# Antibody mutations against a bacterial PUA-like domain protein

Target, a bacterial predicted RNA-binding protein with a PUA-like domain: MAKWLFKSEPNVWSWDMQVAKGDVGEEWNGVRNYLARNNMRAMQIGDQGFFYHSNIGKEIVGIVEVCALSHQDSTTDDPRWDCVDIRAVRPLKRPVTLAEVKGDPRLSEMALVTSMRLSVQPVTEEEWKIVCELGEIDP

Starting antibody Fv: VH: EVKLEESGGGLVQPGGSMKLSCAASGFEFEWRNMDWVRQSPEKGLEWVAEIKGLMQNSATNYAESVKGRFTISRDDSRSVVYLQMNNLKPEDTGIYYCTGIAFDYWGQGTTLTVSS VL: DIVLTQSPASLAVSLGQRATISCRASESLKSRFKDDLNWFQQKAGQPPKFLIYAAKRLRSGVPARFSGSGSGTDFSLIIHPVEEDDTAVYFCQQRKSLITTFGGGTKLEIK

Predicted starting complex, target first:
């Protein structure tokens, strides 16, 4: 199972809003970056990801999972853009801040650090375990 | 793999009570919403009740036809969802399915017969 | 409660032809980016199987000959070409409200 990270501005789409969609989940639409789009095309049902609050929050707050494969983004008729659906799985027991990630040398190559403009990113299994440790949950 | 297994069905007289159980495995049960759906030849599929996971404090919702008579509950330590059914009526007869994770997974069902 | 009315109650279709099953909702099922209307297939002696979500999107492993259409209150499940394995009862379901409801079902037979 591959691991991912999804960035969202909490003023636009927060963790609480994602949780409110329940097990039905919601389309991860509005992505207009080819690399992020390509990452979504590589996802499989059941792949898990971190939910990251960008801009104001700057912290990882929860875990989501892919519940629909890549399909046409409903916010545009342009066939270049598609997206997955995700649903909330559980919160981290303790949010993990961007500062904590940057300060941990074991995470120095994590895409959250090295590719800060990429809104949908891969996470390695080792990075996943370390972030879960910091978040006080089991990987 | 996700598995759901219902039990506790049987024959009961009108006005009686019965408790159904659904044993769940293969997923993080305490965070997931769970539902009961029943089926009869006369009415087809009928949603009965939902219990939310921990993120929504295990809140419950019921179909109007069972409100006040049925109680859905969960034991997260044992990964079991229950349906307590009181004041049973002949129209409650059917196959009761346990379903979860946005109706992606279903058990095989357990049969309740309320015989007048 | 949101009432879902399916039609027809039963349908007999020849192999290779098109089957169309309708579902009408008592109020709009449109939410932010999608319609909250699902389709399920139930073969005799089995629990229901999730086919289509968000009115139009196929679940993983569902053959491309199944499709969904419609928006708002009027929806259709289309099977083309119909195969022997499609003999089943088909149900629509709404999840827009806290109270989930199903349509009455449509029995598809292959003649």
């Amino acid at each position: 199972m591959a691991k991912w990270l999804f960035k969202s501005e909490p003023n636009v789409w927060s963790w609480d809003m994602q949780v409110a969609k329940g097990d039905v989940g919601e389309e991860w639409n509005g992505v207009r970056n080819y690399l992020a789009r390509n990452n979504m095309r590589a996802m499989q049902i059941g792949d898990q990801g971190f939910f990251y609050h960008s801009n104001i929050g700057k912290e990882i707050v929860g875990i989501v999972e892919v519940c629909a494969l890549s399909h046409q983004d409903s916010t545009t008729d342009d066939p270049r853009w598609d997206c997955v659906d995700i649903r909330a799985v559980r919160p981290l027991k303790r949010p993990v801040t961007l500062a904590e990630v940057k300060g941990d040398p074991r995470l120095s190559e994590m895409a959250l650090v090295t590719s800060m403009r990429l809104s949908v990113q891969p996470v390695t299994e080792e990075e996943w375990k370390i972030v879960c440790e910091l978040g006080e949950i089991d990987p | 793999e996700v598995k759901l297994e219902e039990s506790g069905g049987g024959l009961v007289q009108p006005g009686g009570s019965m408790k159904l159980s659904c044993a769940a495995s293969g997923f993080e049960f305490e965070w997931r919403n769970m539902d009961w759906v029943r089926q009869s030849p006369e009415k087809g599929l009928e949603w009965v009740a939902e219990i939310k996971g921990l993120m929504q404090n295990s809140a419950t919702n019921y179909a109007e036809s069972v409100k006040g008579r049925f109680t859905i509950s969960r034991d997260d330590s044992r990964s079991v969802v229950y349906l307590q059914m009181n004041n049973l009526k002949p129209e409650d007869t059917g196959i009761y399915y346990c379903t979860g994770i946005a109706f992606d997974y279903w058990g095989q069902g357990t049969t309740l017969t309320v015989s007048s | 409660d949101i009432v879902l009315t399916q039609s027809p109650a039963s349908l007999a279709v020849s192999l290779g032809q098109r089957a169309t099953i309708s579902c009408r909702a008592s109020e709009s099922l449109k939410s932010r980016f999608k319609d909250d209307l699902n389709w399920f297939q139930q073969k005799a002696g089995q629990p229901p199987k999730f086919l289509i979500y968000a009115a139009k999107r196929l679940r993983s492993g569902v053959p491309a000959r199944f499709s969904g259409s419609g928006s708002g209150t009027d929806f259709s499940l289309i099977i083309h070409p119909v195969e022997e394995d499609d003999t089943a009862v088909y149900f629509c379901q709404q999840r827009k409200s806290l109270i989930t409801t199903f349509g009455g079902g449509t029995k598809l037979e292959i003649k």

The target site spans helix residue Val19, loop residues including Asp23 and Ser74, and strand residues including Glu65 and Arg87 through Pro91. Numbering is sequential along each chain, rather than by an antibody scheme; residues labelled heavy-chain or light-chain are the antibody's. All structures and binding outcomes here are computed, not measured. Each variant is compared with the current lead, initially the starting antibody.

## Heavy-chain Ile101 to Val

Ile101, in CDR-H3, grazes target Asp23, Glu65 and Arg87. Does the valine variant retain less affinity than the current lead?

Prediction: No, it retains about the same. Valine still brushes Glu65 and Arg87, so the missing methyl group probably contributes little. The lead stands.

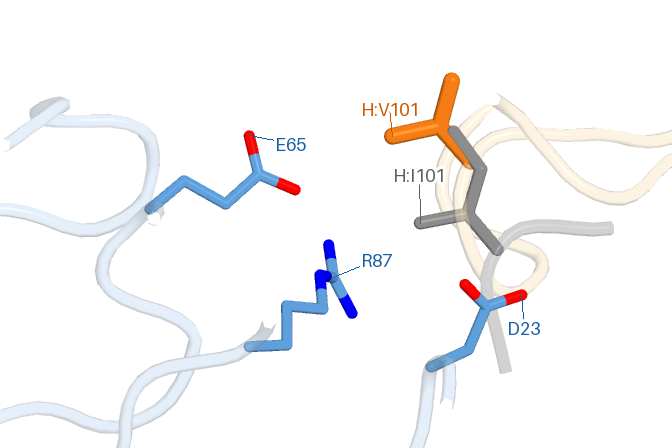
Heavy-chain Ile101 to Val beside target Asp23, Glu65 and Arg87, with the old side chain gray, the new orange and target residues blue. Dashes in these pictures mark polar contacts in a single prediction; only those that persist from model to model count as bonds in the text.

## Heavy-chain Arg32 to Lys and Ala102 to Tyr

Arg32, in CDR-H1, forms a salt bridge with target Glu65, rests against Val89 and lies near the like-charged Arg87. Ala102, in CDR-H3, touches target Asp23. How does this pair look for binding?

Prediction: Poor; binding deteriorates sharply, and the pair is dropped. No reliable pose emerges. Lysine's shorter reach or tyrosine's bulk could be responsible.

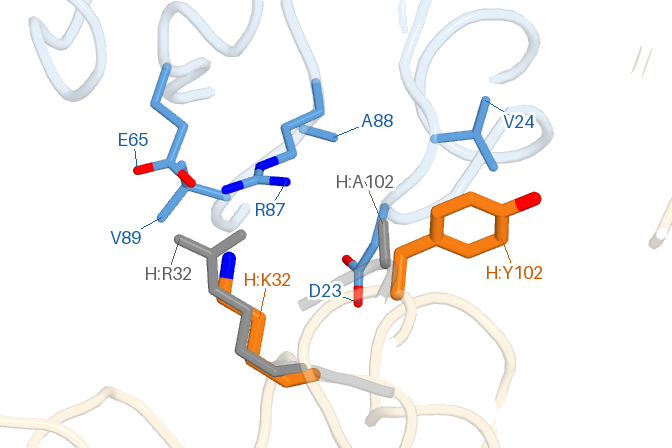
Heavy-chain Arg32 to Lys and Ala102 to Tyr, with target Asp23, Glu65, Arg87 and Val89.

## Heavy-chain Trp31 to Arg

Trp31, in CDR-H1, lies against target Arg90 and Pro91. How would you characterise the impact of arginine on the bound state?

Prediction: The bound state is severely destabilised, with no dependable placement of the antibody. Losing a broad ring and putting positive charge beside Arg90 probably both hurt. Tryptophan stays.

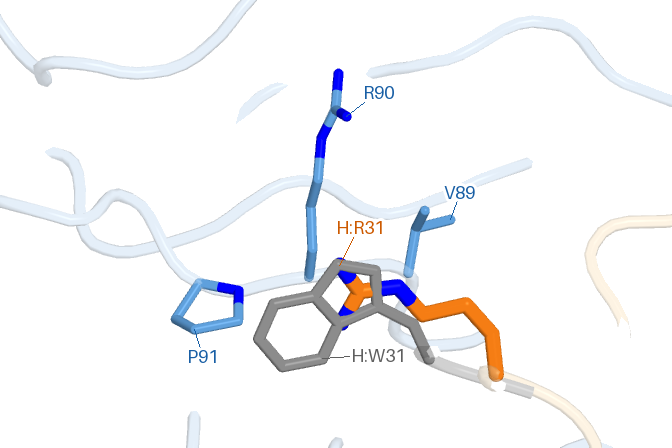
Heavy-chain Trp31 to Arg, with target Val89, Arg90 and Pro91.

## Heavy-chain Arg32 to Asp and light-chain Lys34 to Leu

Arg32 pairs with target Glu65, while Lys34, in CDR-L1, hydrogen-bonds to the backbone of target Gly25. What consequence do these mutations have for binding?

Prediction: Binding becomes much weaker and the pose uncertain, so neither is kept. Aspartate may repel Glu65, and leucine's side chain cannot hydrogen-bond, but their effects cannot be separated.

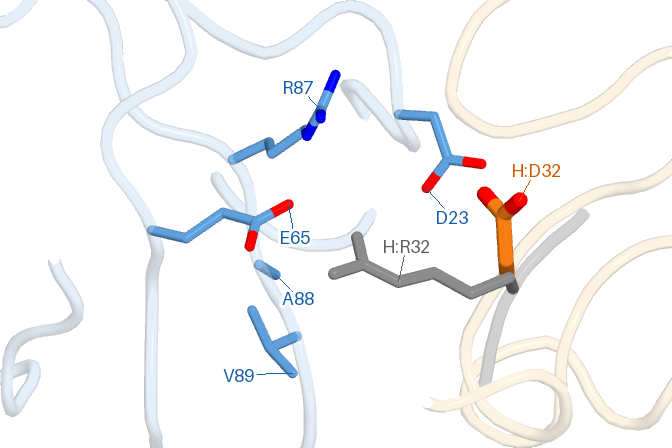
Heavy-chain Arg32 to Asp, laid onto the earlier design's pose, with target Asp23, Glu65 and Arg87.

## Heavy-chain Ile101 to Asp

Ile101 only skims target Asp23, Glu65 and Arg87. Does the aspartate variant retain less affinity?

Prediction: Yes, far less, and no trustworthy pose remains. A carboxylate near two target acids is probably costly, even with Arg87 close by. The lead is unchanged.

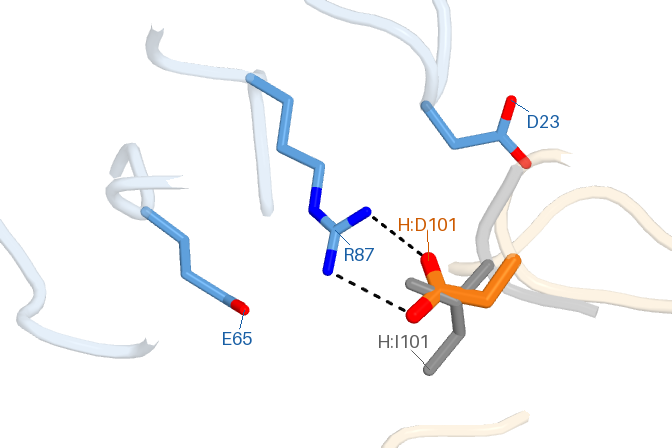
Heavy-chain Ile101 to Asp, with target Asp23, Glu65 and Arg87.

## Heavy-chain Met55 to Leu

Met55, in CDR-H2, nestles against target Val19 and Ala88 through Pro91. How does leucine look for binding?

Prediction: Promising; binding improves, and this variant becomes the current lead. Leucine keeps those contacts except Val89. Its less flexible side chain may suit this largely nonpolar patch, though the contacts alone do not explain the gain.

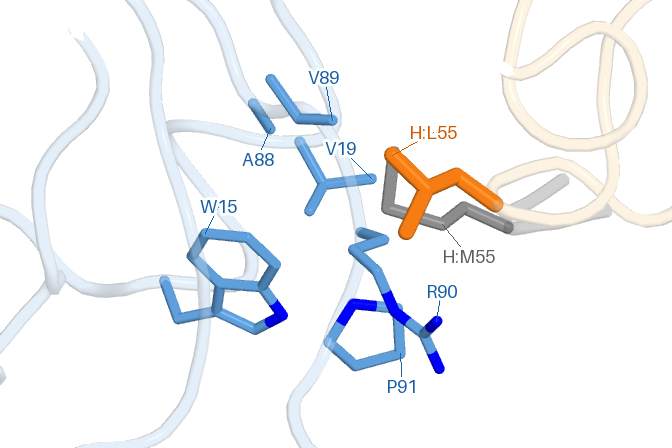
Heavy-chain Met55 to Leu, with target Val19, Ala88, Val89, Arg90 and Pro91.

## Light-chain Phe33 to Tyr

In the current lead, Phe33 of CDR-L1 touches target Glu26, Glu27, Asn29 and Ser74. How would you characterise tyrosine's impact on the bound state?

Prediction: The bound state is essentially unaltered. Tyrosine settles against Ser74 and Thr75, suggesting that these loops accept alternative ring placements. The mutation is not adopted.

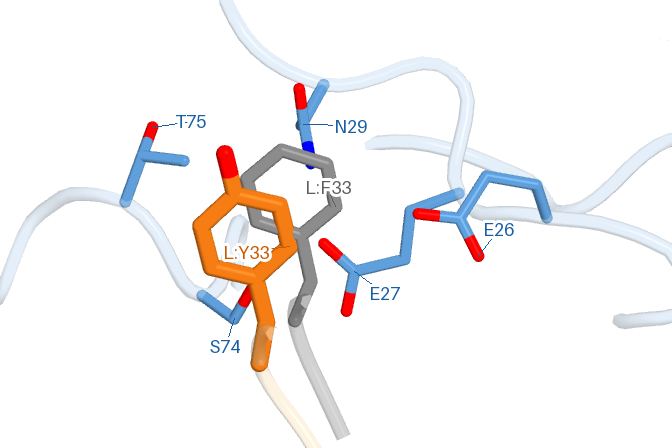
Light-chain Phe33 to Tyr, with target Glu26, Glu27, Asn29, Ser74 and Thr75.

## Heavy-chain Ala102 to Tyr

Ala102 sits against target Asp23. What consequence does tyrosine alone have for binding?

Prediction: Binding becomes weaker, so alanine stays. Tyrosine touches both Asp23 and Arg87, but its bulk may crowd them. The loss is milder than in the earlier pair, hinting that heavy-chain Lys32 added to that setback.

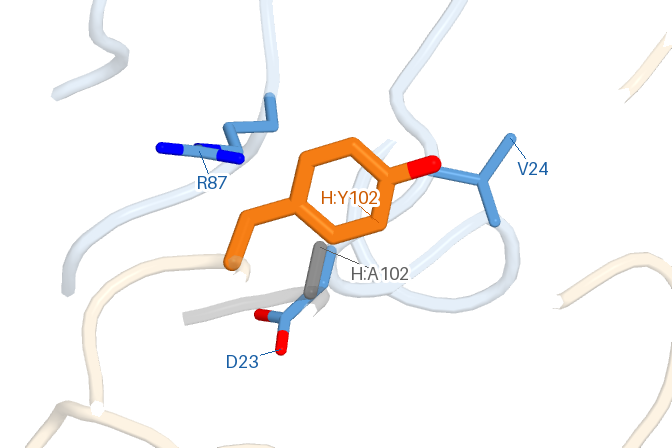
Heavy-chain Ala102 to Tyr, with target Asp23, Val24 and Arg87.

## Light-chain Ser60 to Arg

Ser60, in CDR-L2, has no consistent target contact. Does the arginine variant retain less affinity?

Prediction: No, it retains about the same. Arginine hydrogen-bonds to target Gln44, but that may only offset the cost of ordering a long side chain. Serine remains.

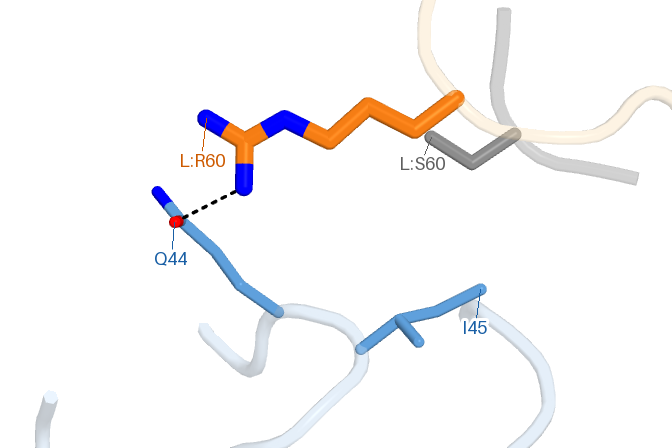
Light-chain Ser60 to Arg, with target Gln44 and Ile45.

## Light-chain Phe33 to Asn

Phe33 rests on target Glu26, Glu27, Asn29 and Ser74. How does asparagine look for binding?

Prediction: Unremarkable, with binding about unchanged and the lead retained. Asparagine touches and hydrogen-bonds to Ser74. Meanwhile light-chain Arg32 approaches the like-charged target Lys21, and light-chain Lys34 loses a salt bridge with target Asp85. A ring appears dispensable here.

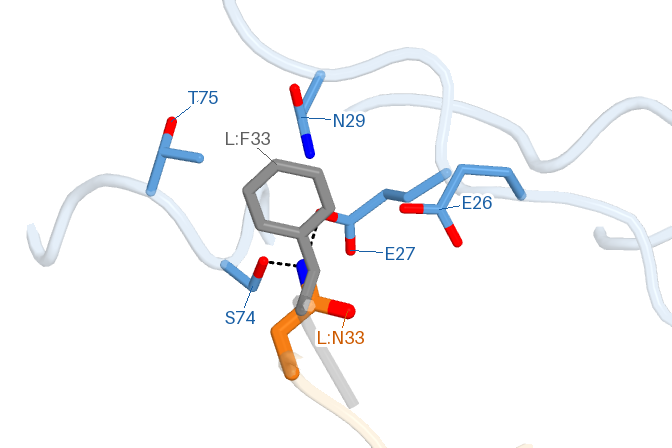
Light-chain Phe33 to Asn, with target Glu26, Glu27, Asn29 and Ser74.

## Heavy-chain Trp31 to Tyr and Arg32 to Trp

Trp31 covers target Arg90 and Pro91, while Arg32 pairs with Glu65 and touches Val89. How would you characterise these mutations' impact on the bound state?

Prediction: The bound state is greatly destabilised, leaving no credible pose. The smaller ring at 31, the lost charge at 32, or both could be responsible. Neither is carried forward.

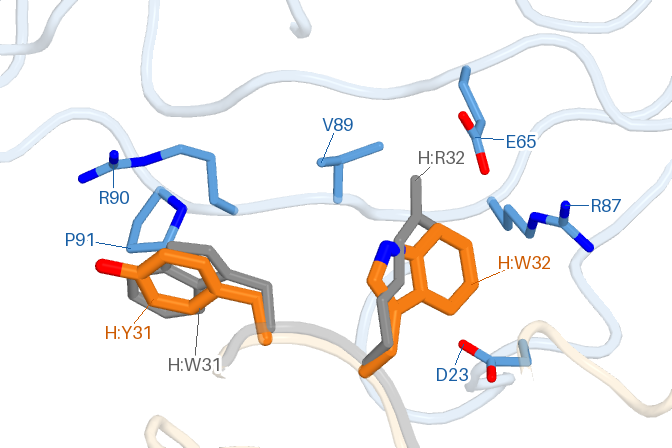
Heavy-chain Trp31 to Tyr and Arg32 to Trp, laid onto the earlier design's pose, with target Glu65, Val89, Arg90 and Pro91.

## Heavy-chain Ile101 to Phe

Ile101 now makes only glancing contact with target Glu65 and Arg87. What consequence does phenylalanine have for binding?

Prediction: Binding becomes stronger, giving a new lead. The ring lies against Arg87, plausibly a cation–π interaction. Heavy-chain Arg32 leaves target Glu65, Val89 and Arg87, forming a salt bridge with Asp23 and a hydrogen bond to the Ala88 backbone. Easing repulsion between the arginines may also help.

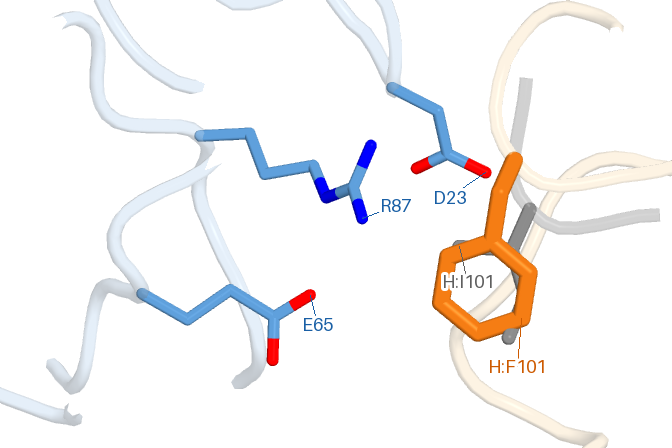
Heavy-chain Ile101 to Phe, with target Asp23, Glu65 and Arg87.

## Heavy-chain Phe101 to Asn

Phe101 leans on target Arg87. Does the asparagine variant retain less affinity?

Prediction: Yes, much less, so phenylalanine stays. Asparagine scarcely reaches target Glu65 and Arg87, and heavy-chain Arg32 returns to its earlier partners. Taken with isoleucine, valine and aspartate, this suggests that position 101 needs a nonpolar side chain.

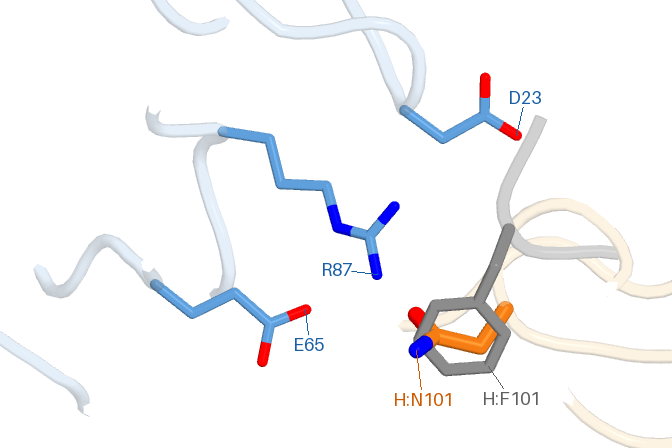
Heavy-chain Phe101 to Asn, with target Asp23, Glu65 and Arg87.

## Heavy-chain Leu55 to Met, light-chain Phe33 to Tyr and Arg57 to Leu

Leu55 contacts target Val19, Ala88, Arg90 and Pro91, and Phe33 now touches Ser74 and Thr75. Arg57, in CDR-L2, forms a salt bridge with target Glu27, hydrogen-bonds to Ser74 and rests on His71. How does this trio look for binding?

Prediction: Promising; binding improves, and all three enter the lead. Met55 regains Val89, Tyr33 touches Thr75, and Leu57 keeps only His71. New contacts join heavy-chain Arg32 to target Val89, light-chain Tyr53 to Asp85, and light-chain Ser60 to Ile45. Closer packing may outweigh the lost polar bonds, but no single mutation can be credited.

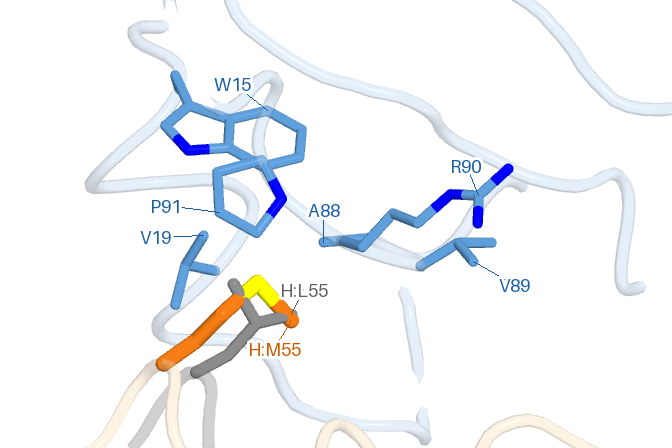
Heavy-chain Leu55 to Met, with target Val19, Ala88, Val89, Arg90 and Pro91.

## Heavy-chain Glu28 to Leu and Asn33 to Gln

In CDR-H1, Glu28 grazes target Arg90, while Asn33 touches Asp23 and makes a backbone hydrogen bond with it. How would you characterise these mutations' impact on the bound state?

Prediction: The bound state is stabilised, and both are kept. Leu28 settles against Arg90, Gln33 preserves the backbone bond, and heavy-chain Gln56 gains a hydrogen bond to the target Val19 backbone. The added packing and bonding may explain the gain, though neither mutation is tested alone.

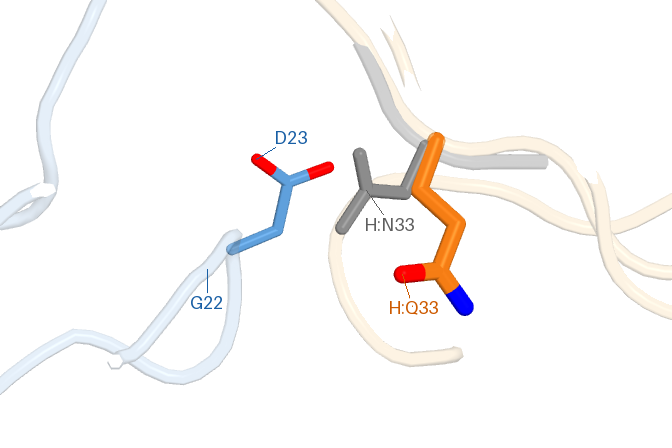
Heavy-chain Asn33 to Gln, with target Gly22 and Asp23.

## The resulting design

The best design overall carries heavy-chain Leu28, Gln33 and Phe101 with light-chain Tyr33 and Leu57. It has a confidently modelled interface and is predicted to bind far better than the start.

Final sequence: VH: EVKLEESGGGLVQPGGSMKLSCAASGFLFEWRQMDWVRQSPEKGLEWVAEIKGLMQNSATNYAESVKGRFTISRDDSRSVVYLQMNNLKPEDTGIYYCTGFAFDYWGQGTTLTVSS VL: DIVLTQSPASLAVSLGQRATISCRASESLKSRYKDDLNWFQQKAGQPPKFLIYAAKLLRSGVPARFSGSGSGTDFSLIIHPVEEDDTAVYFCQQRKSLITTFGGGTKLEIK

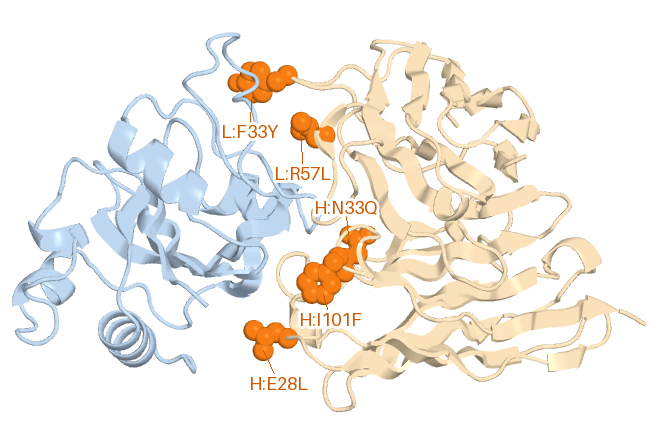
The final complex, with the target pale blue, the antibody pale orange and side chains that differ from the start as orange spheres.

## What this target wants

The predictions favor nonpolar cover along the target's Arg87 to Pro91 stretch: heavy-chain Phe101 on Arg87, Trp31 on Arg90 and Pro91, and leucine or methionine at 55 beside Val19 and Ala88. They support keeping the salt-bridging heavy-chain Arg32, although its replacements are tested only in pairs, and a small heavy-chain residue 102 beside target Asp23. Heavy-chain Asp104 with target Arg87, and light-chain Arg32 with target Glu26, supply salt bridges whose importance is untested.

Light-chain positions 33 and 60 appear tolerant, while heavy-chain Leu28 and Gln33 and light-chain Leu57 are supported only in combinations. In the heavy chain, the predictions argue against arginine at 31, small polar or acidic residues at 101, and a bulky ring at 102.